Reading substitutions in a minibinder against YfjY

The target is UPF0758 protein YfjY from Escherichia coli: MMEQSLIPQTPVLPLTAQRTVKRALTLLDRHLRETGVAFTSTQAARDWLKLKMAGLEREEFMMLYLNQQNQLIAHETLFAGSISSTEVHPREVVKRALYFNAAAVILAHNHPSGDTTPSQADKTITQRLVQALQLVDIRVPDHLIVGGRQIYSFAEHGLL

The starting binder is a 91-residue minibinder: SNGGNASLATVRRKEAEGARATAALLRQMARFADDIREYLKEARENGGSVSRRSARKLERSARRTDRKIDALSERIDEAREKARIYARALQ

Predicted structure:
């Protein structure tokens, strides 16, 4: 029988790993702002999302807010749980994007199963949000689905 | 300056060094996130538990990652400071 090993403050993830993630996210928030790295819809966003969404056990829908130079200026999780059009409201998405004065928004969520294939609900809500944000001149460069080892890009598959 | 374009090119070069190091920091953390994901997959398959060996392995990866992010963070700060110094000298 496999011997069990638990971390005191997080029964699953070791404390040193938790501290490393927290420290890295803090450093990245500062360095991304200060160096002006363009947070393109592919590599930088993918790398950041892999870190941020590591270990999530349920779906979370996240917004990455970008300025005119595609630099990350803010991020937030808007909702946790199965994604549906009745729980992700375009009015709220537009309100938050305007609050941060975003020029663009990258949409992201995870599939805990590891399967990155977009559901029909994923496609439908993406279409609605793009339309709503377009009315206020906010670009949506991509929607990224994080699942296990893979990230699915709507833009790369012609869905954006 | 030795030609305004060359001096501006130096500032741009230092800014690019900072941006590349920030991208490298992101990639390093994405690699560590893969290690976390594999650790957590073992836990899910075994009712929330992992072996002492697997826990020590991830802890070592975390310590190595800490050292790498410290080195990269220092490189980013240095590149930024050099870019600022060169930019001020142009003004």
């Amino acid at each position: 029988m496999m011997e069990q090993s638990l971390i005191p403050q997080t029964p699953v993830l070791p404390l040193t790993a938790q501290r490393t993630v927290k420290r890295a996210l803090t450093l990245l928030d500062r360095h991304l702002r200060e160096t002006g790295v363009a947070f393109t819809s592919t590599q930088a966003a993918r790398d950041w999302l892999k870190l941020k969404m590591a270990g999530l056990e349920r779906e979370e829908f996240m917004m990455l807010y970008l300025n005119q130079q595609n630099q990350l200026i803010a991020h937030e999780t808007l909702f946790a749980g199965s994604i549906s059009s009745t729980e992700v409201h375009p009015r709220e998405v537009v309100k938050r994007a305007l609050y941060f004065n975003a020029a663009a928004v990258i949409l992201a969520h995870n599939h805990p199963s590891g399967d990155t294939t977009p559901s029909q609900a994923d496609k439908t809500i993406t279409q609605r949000l793009v339309q709503a944000l377009q009315l206020v001149d906010i670009r949506v460069p991509d929607h990224l689905i994080v699942g296990g080892r893979q990230i699915y890009s709507f833009a790369e598959h012609g869905l954006l | 300056s030795n030609g305004g374009n060359a001096s501006l090119a130096t500032v741009r070069r230092k800014e690019a060094e900072g941006a590349r190091a920030t991208a490298a920091l992101l990639r390093q953390m994405a690699r560590f996130a893969d290690d976390i994901r594999e650790y957590l997959k073992e836990a899910r398959e075994n009712g929330g538990s992992v072996s002492r060996r697997s826990a020590r392995k991830l802890e070592r990866s975390a310590r190595r990652t800490d050292r790498k992010i410290d080195a990269l963070s220092e490189r980013i700060d240095e590149a930024r400071e050099k870019a600022r110094i060169y930019a001020r000298a142009l003004q």

All structures and outcomes here are computed predictions, and none has been tested by experiment.

Problem. On binder helix 2, A62 rests against target T16. What is the expected binding outcome of A to I at position 62?

Solution. Probably improved binding. I62 reaches target A17 as well as T16, and the binder shifts its pose, so the benefit may come from added nonpolar contact or from the repositioning. This variant becomes the parent, the design on which substitutions are made.

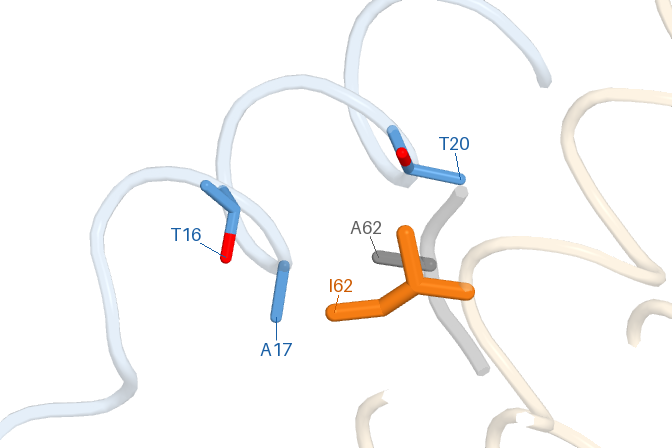
A to I at position 62, with the old side chain gray, the new one orange, and target T16, A17 and T20 blue. In every panel, a dashed line is a polar contact in that particular model; some don't hold up in repeat predictions, and the text doesn't count them.

Problem. Binder loop residue A6 has no steady partner, while on helix 1, M29 touches target A24, L28, W48 and L51, and R37 touches target G148. Do A to V at position 6, M to G at position 29 and R to W at position 37 push predicted affinity up or down?

Solution. Up, and this variant becomes the parent. V6 stays free, G29 only grazes target L51, and W37 lies against target G114, G148 and R149. A flat ring plausibly suits the exposed backbone of these glycines, though no single substitution can take the credit.

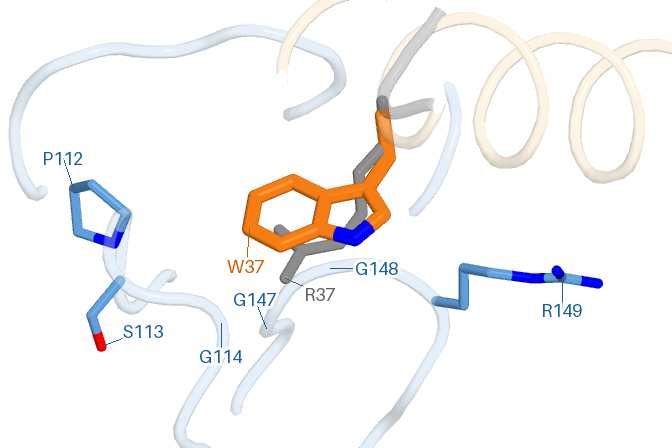
R to W at position 37, near target G114, G148 and R149.

Problem. Binder W37 covers target G114, G148 and R149. Is predicted binding diminished by W to Y at position 37?

Solution. No, it is undiminished. Y37 keeps target G148 and R149 but loses G114, suggesting that the smaller ring is enough. The parent keeps W37.

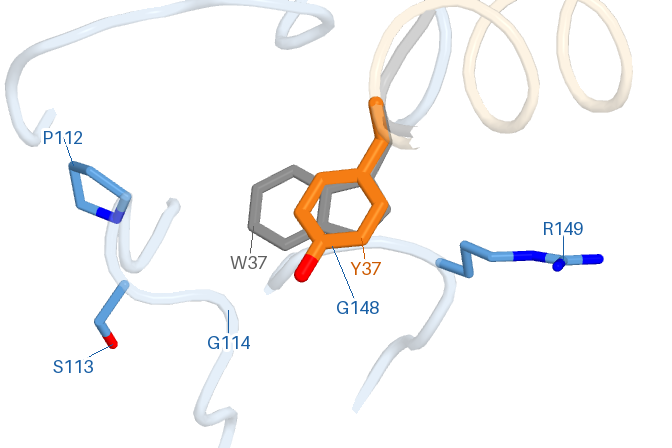
W to Y at position 37, near target G114, G148 and R149.

Problem. On binder helix 1, L40 meets target loop residues V12 and L13. What binding outcome is expected from L to M at position 40?

Solution. Probably unchanged binding, so the parent stays. M40 holds target V12 but lets go of L13. This loop seems to accept either nonpolar side chain.

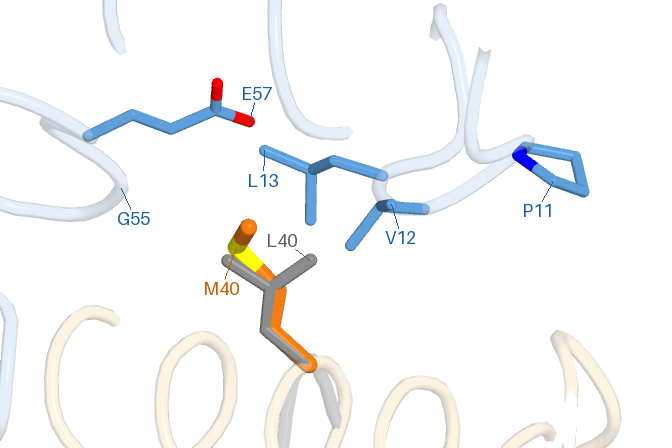
L to M at position 40, beside target P11, V12 and L13.

Problem. On binder helix 1, R27 brushes target D47, and W37 meets target G114, G148 and R149. In your opinion, which way do R to N at position 27 and W to H at position 37 move predicted affinity?

Solution. Neither direction, it seems. N27 remains marginal, and H37 touches target G148 and R149 as tyrosine does, so several rings apparently serve here. The parent stands.

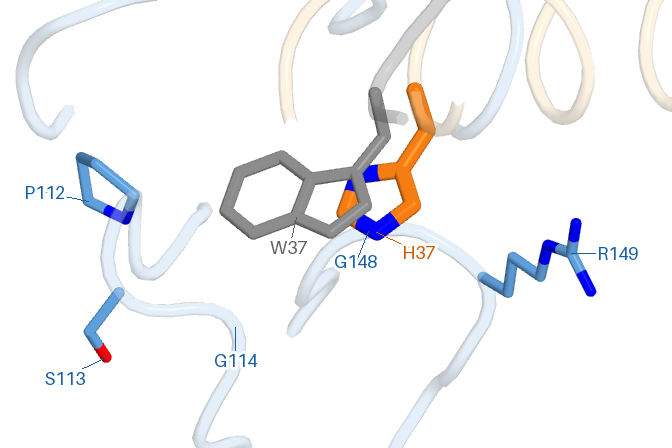
W to H at position 37, near target G148 and R149.

Problem. Binder D34 forms salt bridges with target K50 and R149. On helix 2, I69 touches target R23 and A24, and L72 touches target L27. Is modelled binding diminished by D to Y at position 34, I to N at position 69 and L to W at position 72?

Solution. No, it is about the same, and the parent stays. Y34 leans on target R149 without the bridges, N69 makes only glancing contact, and W72 has no steady partner. New contacts from binder T22 to target L32, T35 and V37 may offset these losses.

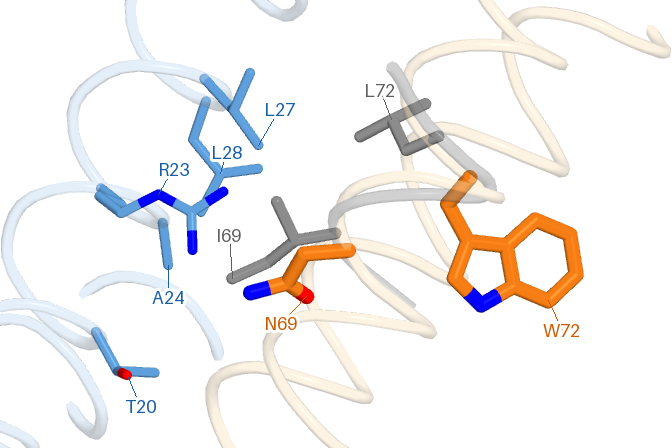
I to N at position 69 and L to W at position 72, with target R23, A24 and L27.

Problem. Binder F32, on helix 1, sits against target A17, T20 and V21, while binder D70 and R80 pair with target R23 and E34, respectively. What is the expected outcome of F to W at position 32, D to H at position 70 and R to Y at position 80?

Solution. Probably unchanged binding. W32 covers the same patch, H70 hydrogen bonds to target R23, and Y80 touches target T35. These contacts may stand in for the lost salt bridges. None is carried forward.

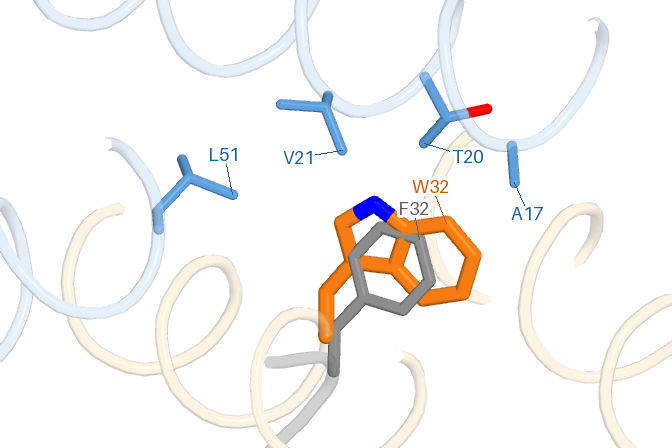
F to W at position 32, against target A17, T20 and V21.

Problem. On binder helix 1, Y39 touches target P14 and A43 touches target P11. Would you expect Y to F at position 39 and A to Y at position 43 to push affinity up or down?

Solution. Neither, by the prediction, and the parent is retained. F39 still meets target P14, suggesting that the hydroxyl is dispensable. Y43 reaches target I7 and V12 instead of P11.

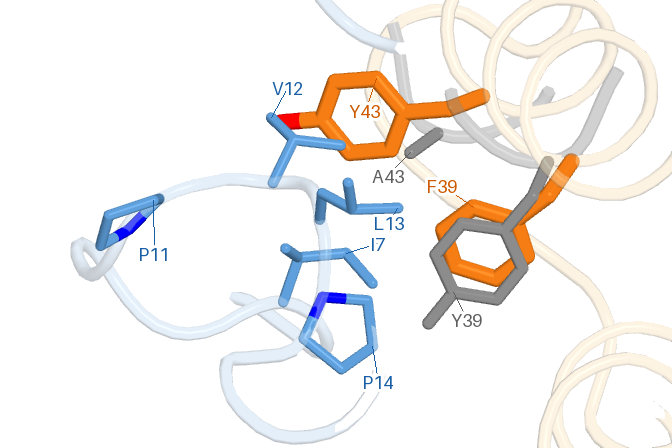
Y to F at position 39 and A to Y at position 43, with target I7, P11, V12 and P14.

Problem. Binder L26 nestles among target L28, F39, A44 and W48. Binder I62 touches target T16 and A17, and binder I69 touches target R23 and A24. Do L to F at position 26, I to A at position 62 and I to T at position 69 diminish predicted binding?

Solution. No, it holds level. F26 contacts target L28, L32, F39, D47 and W48, A62 meets target T20, and T69 only skims the surface. The larger ring may compensate for the two smaller side chains. The parent stays.

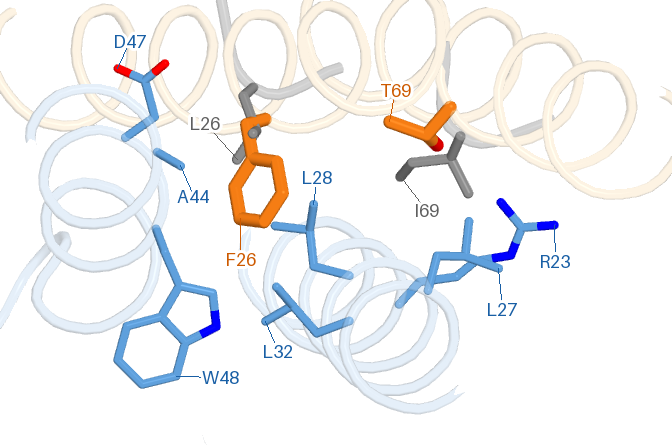
L to F at position 26 and I to T at position 69, with target R23, L28, L32 and W48.

Problem. On binder helix 2, L58 touches target P14 and D70 pairs with target R23. What is the expected binding outcome of L to F at position 58 and D to E at position 70?

Solution. Probably improved binding, and this variant becomes the parent. F58 spreads across target L13, P14 and A17, while E70 keeps the salt bridge. Fuller cover of this nonpolar patch is a likely reason, although the two substitutions are not tested apart.

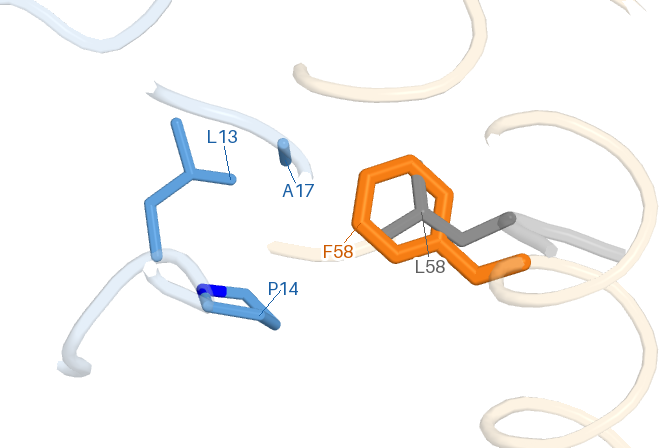
L to F at position 58, beside target L13, P14 and A17.

Problem. Binder F32 lies on target helix residues A17, T20 and V21. Does F to R at position 32 send predicted affinity up or down?

Solution. Down. R32 finds no steady contact with the target. This largely nonpolar patch, which also accommodates tryptophan, probably offers a charged group nothing to repay the cost of leaving water. The parent keeps F32.

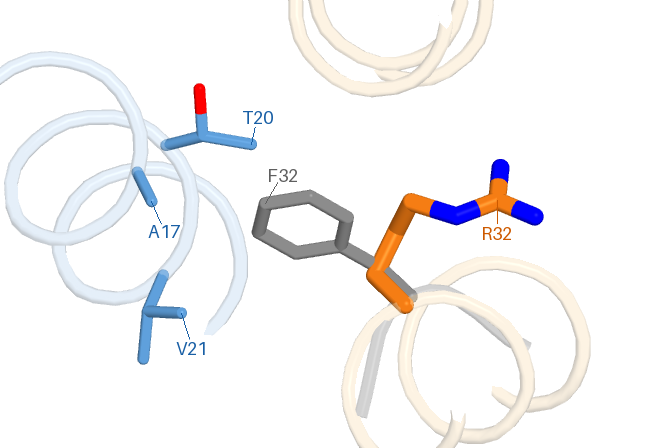
F to R at position 32, with target A17, T20 and V21.

Problem. Binder L25 touches target L28. Binder R80 touches target E34 and T35, making a salt bridge and a backbone hydrogen bond with E34. Is computed binding diminished by L to M at position 25 and R to L at position 80?

Solution. No, it is undiminished, and the parent stands. M25 adds target L27 and H31, while L80 keeps both neighbours without the polar bonds. Those bonds may matter little, or the methionine may make up for them.

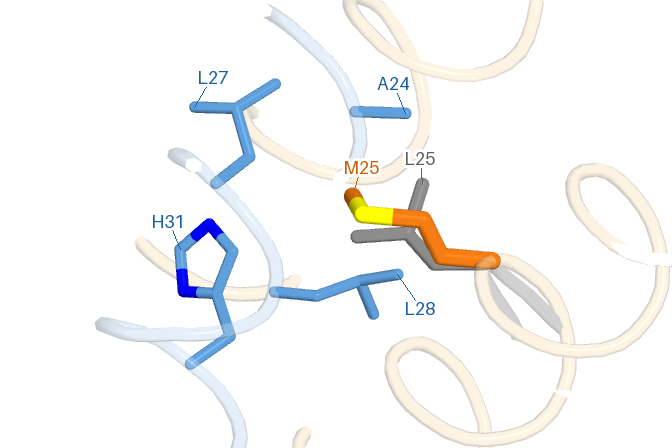
L to M at position 25, near target L27, L28 and H31.

Problem. Binder T22 sits against target H31, L32 and V37, binder A30 against target D47 and K50, and binder I69 against target R23, A24 and L27. What outcome is expected from T to E at position 22, A to L at position 30 and I to T at position 69?

Solution. Probably greatly diminished binding, so the parent is kept. E22 hydrogen bonds to target T35 and the L32 backbone but loses H31 and V37. L30 keeps the same partners, and T69 retains only target A24. Nearby, binder L26 loses target W48, and binder D34 loses its bridge to target K50. Since T69 is tolerated in an earlier combination, charge at 22 or crowding at 30 seems the likelier cause, but neither is isolated.

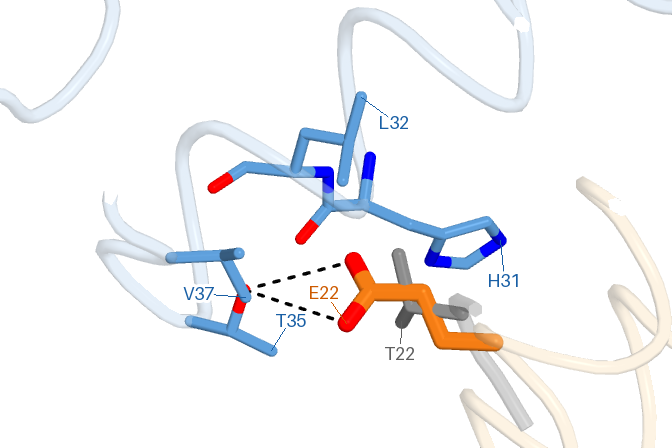
T to E at position 22, with target H31, L32, T35 and V37.

Problem. Binder R27 grazes target D47, and binder D34 bridges to target K50 and R149. In your view, do R to K at position 27 and D to W at position 34 raise or lower predicted affinity?

Solution. Neither, it seems. K27 stays peripheral, and W34 lies along target K50, G148 and R149, perhaps replacing charge pairing with surface contact. The parent is unchanged.

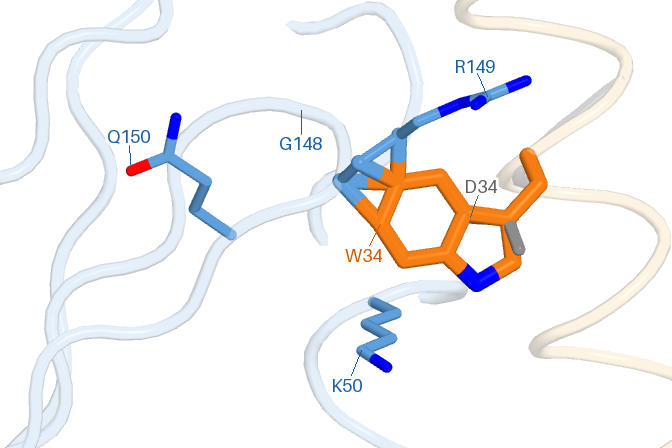
D to W at position 34, near target K50, G148 and R149.

Problem. Binder I62 touches target T16 and A17, and binder R80 engages target E34 and T35. Is predicted binding diminished by I to A at position 62 and R to K at position 80?

Solution. No, it is about the same, and the parent stays. A62 hardly reaches the target, and K80 keeps the bridge to target E34 while nearing the like charge of target R30. Isoleucine at 62 may matter less in this parent than in the starting binder; the contacts do not show why.

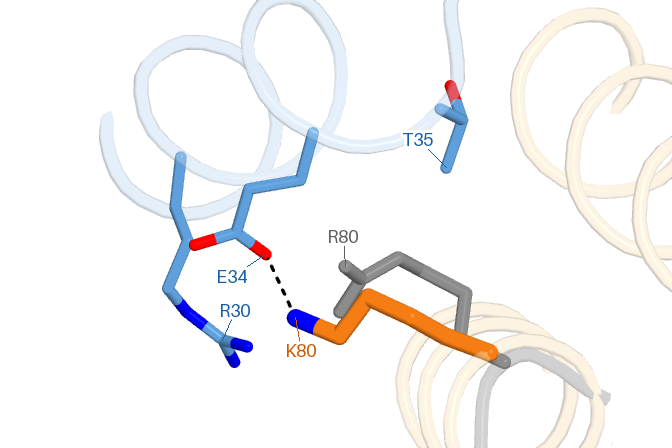
R to K at position 80, with target R30, E34 and T35.

Problem. On binder helix 1, I36 contacts target L13 and A54. What is the expected binding outcome of I to Y at position 36?

Solution. Probably unchanged binding. Y36 touches target A17, Q18, V21, A54 and G55 and hydrogen bonds to Q18. However, binder L40 and F58 lose target L13 and P14, respectively, which may cancel the gain. The parent keeps I36.

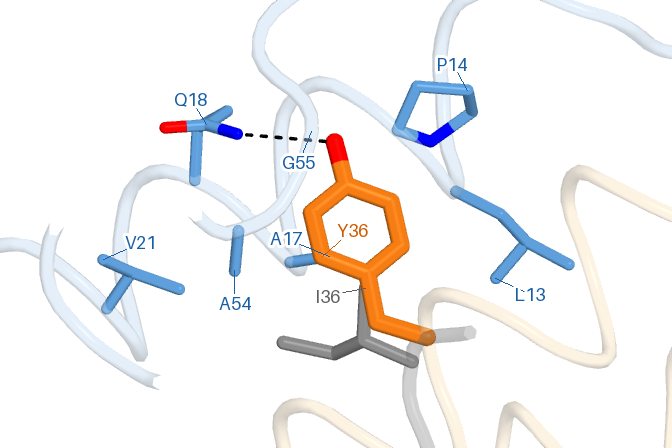
I to Y at position 36, among target L13, A17, Q18, V21 and A54.

Problem. On binder helix 2, E59 and E74 make no lasting contact with the target. Do E to D at position 59 and E to R at position 74 push modelled affinity up or down?

Solution. Neither direction, it seems. Neither new residue engages the target, which probably explains why even a charge reversal is tolerated. The parent stays.

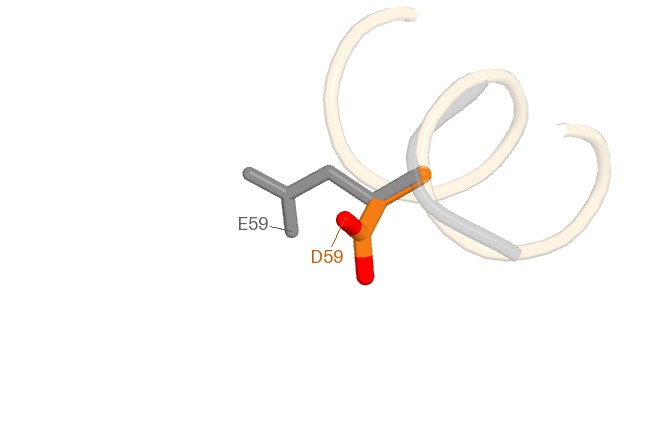
E to D at position 59, with no target residue close enough to draw.

Problem. On binder helix 1, R44 only brushes target P11. Is predicted binding diminished by R to I at position 44?

Solution. No, it is undiminished. I44 settles against target P11, but this contact at the rim appears to add little, and the parent is retained.

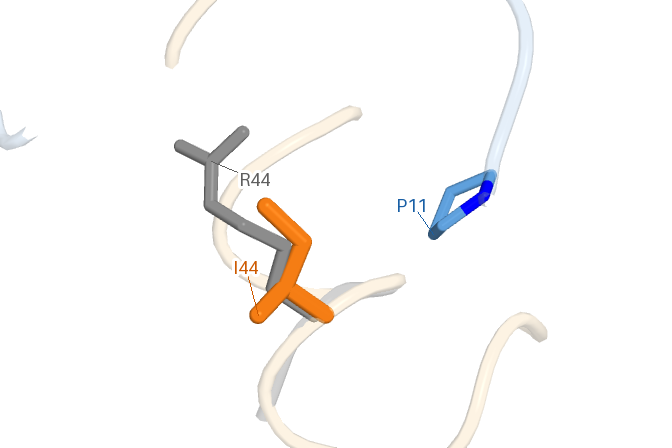
R to I at position 44, beside target P11.

The best design overall is this last parent: SNGGNVSLATVRRKEAEGARATAALLRQGARFADDIWEYLKEARENGGSVSRRSARKFERSIRRTDRKIEALSERIDEAREKARIYARALQ

It differs from the start by V6, G29, W37, F58, I62 and E70. It is predicted to bind far better, and its interface is modelled with confidence.

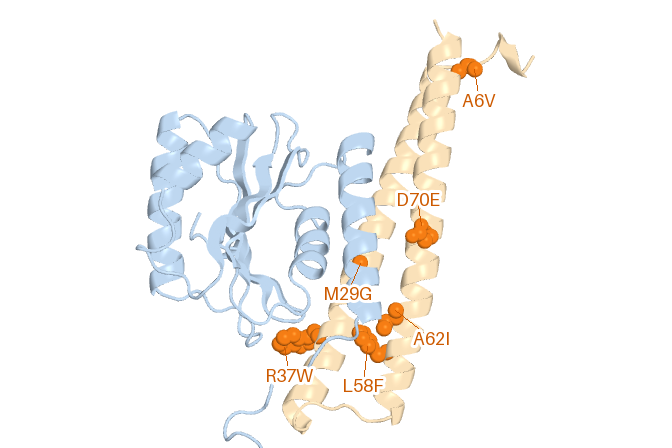
The final complex, with the target pale blue, the binder pale orange and side chains that differ from the start as orange spheres.

The predictions favor a binder that covers the target's nonpolar stretch from L13 to V21. That means an aromatic ring at binder position 32, supported by phenylalanine at 58 and bulky, largely nonpolar residues at 36, 39 and 40. Isoleucine at 62 helps in at least one setting. Against the target loop at G148 and R149, binder position 37 does about equally well with tryptophan, tyrosine or histidine. The favored design also has leucine at 26 against target L28 and W48, with small uncharged residues at 22 and 30.

Around this core, binder D34, E70 and R80 pair with opposite charges on the target, although each position gives up its salt bridges in some combination without predicted cost. Extra contact at the rim brings no evident gain. The predictions disfavor arginine at 32 and, most strongly, the combination of glutamate at 22, leucine at 30 and threonine at 69.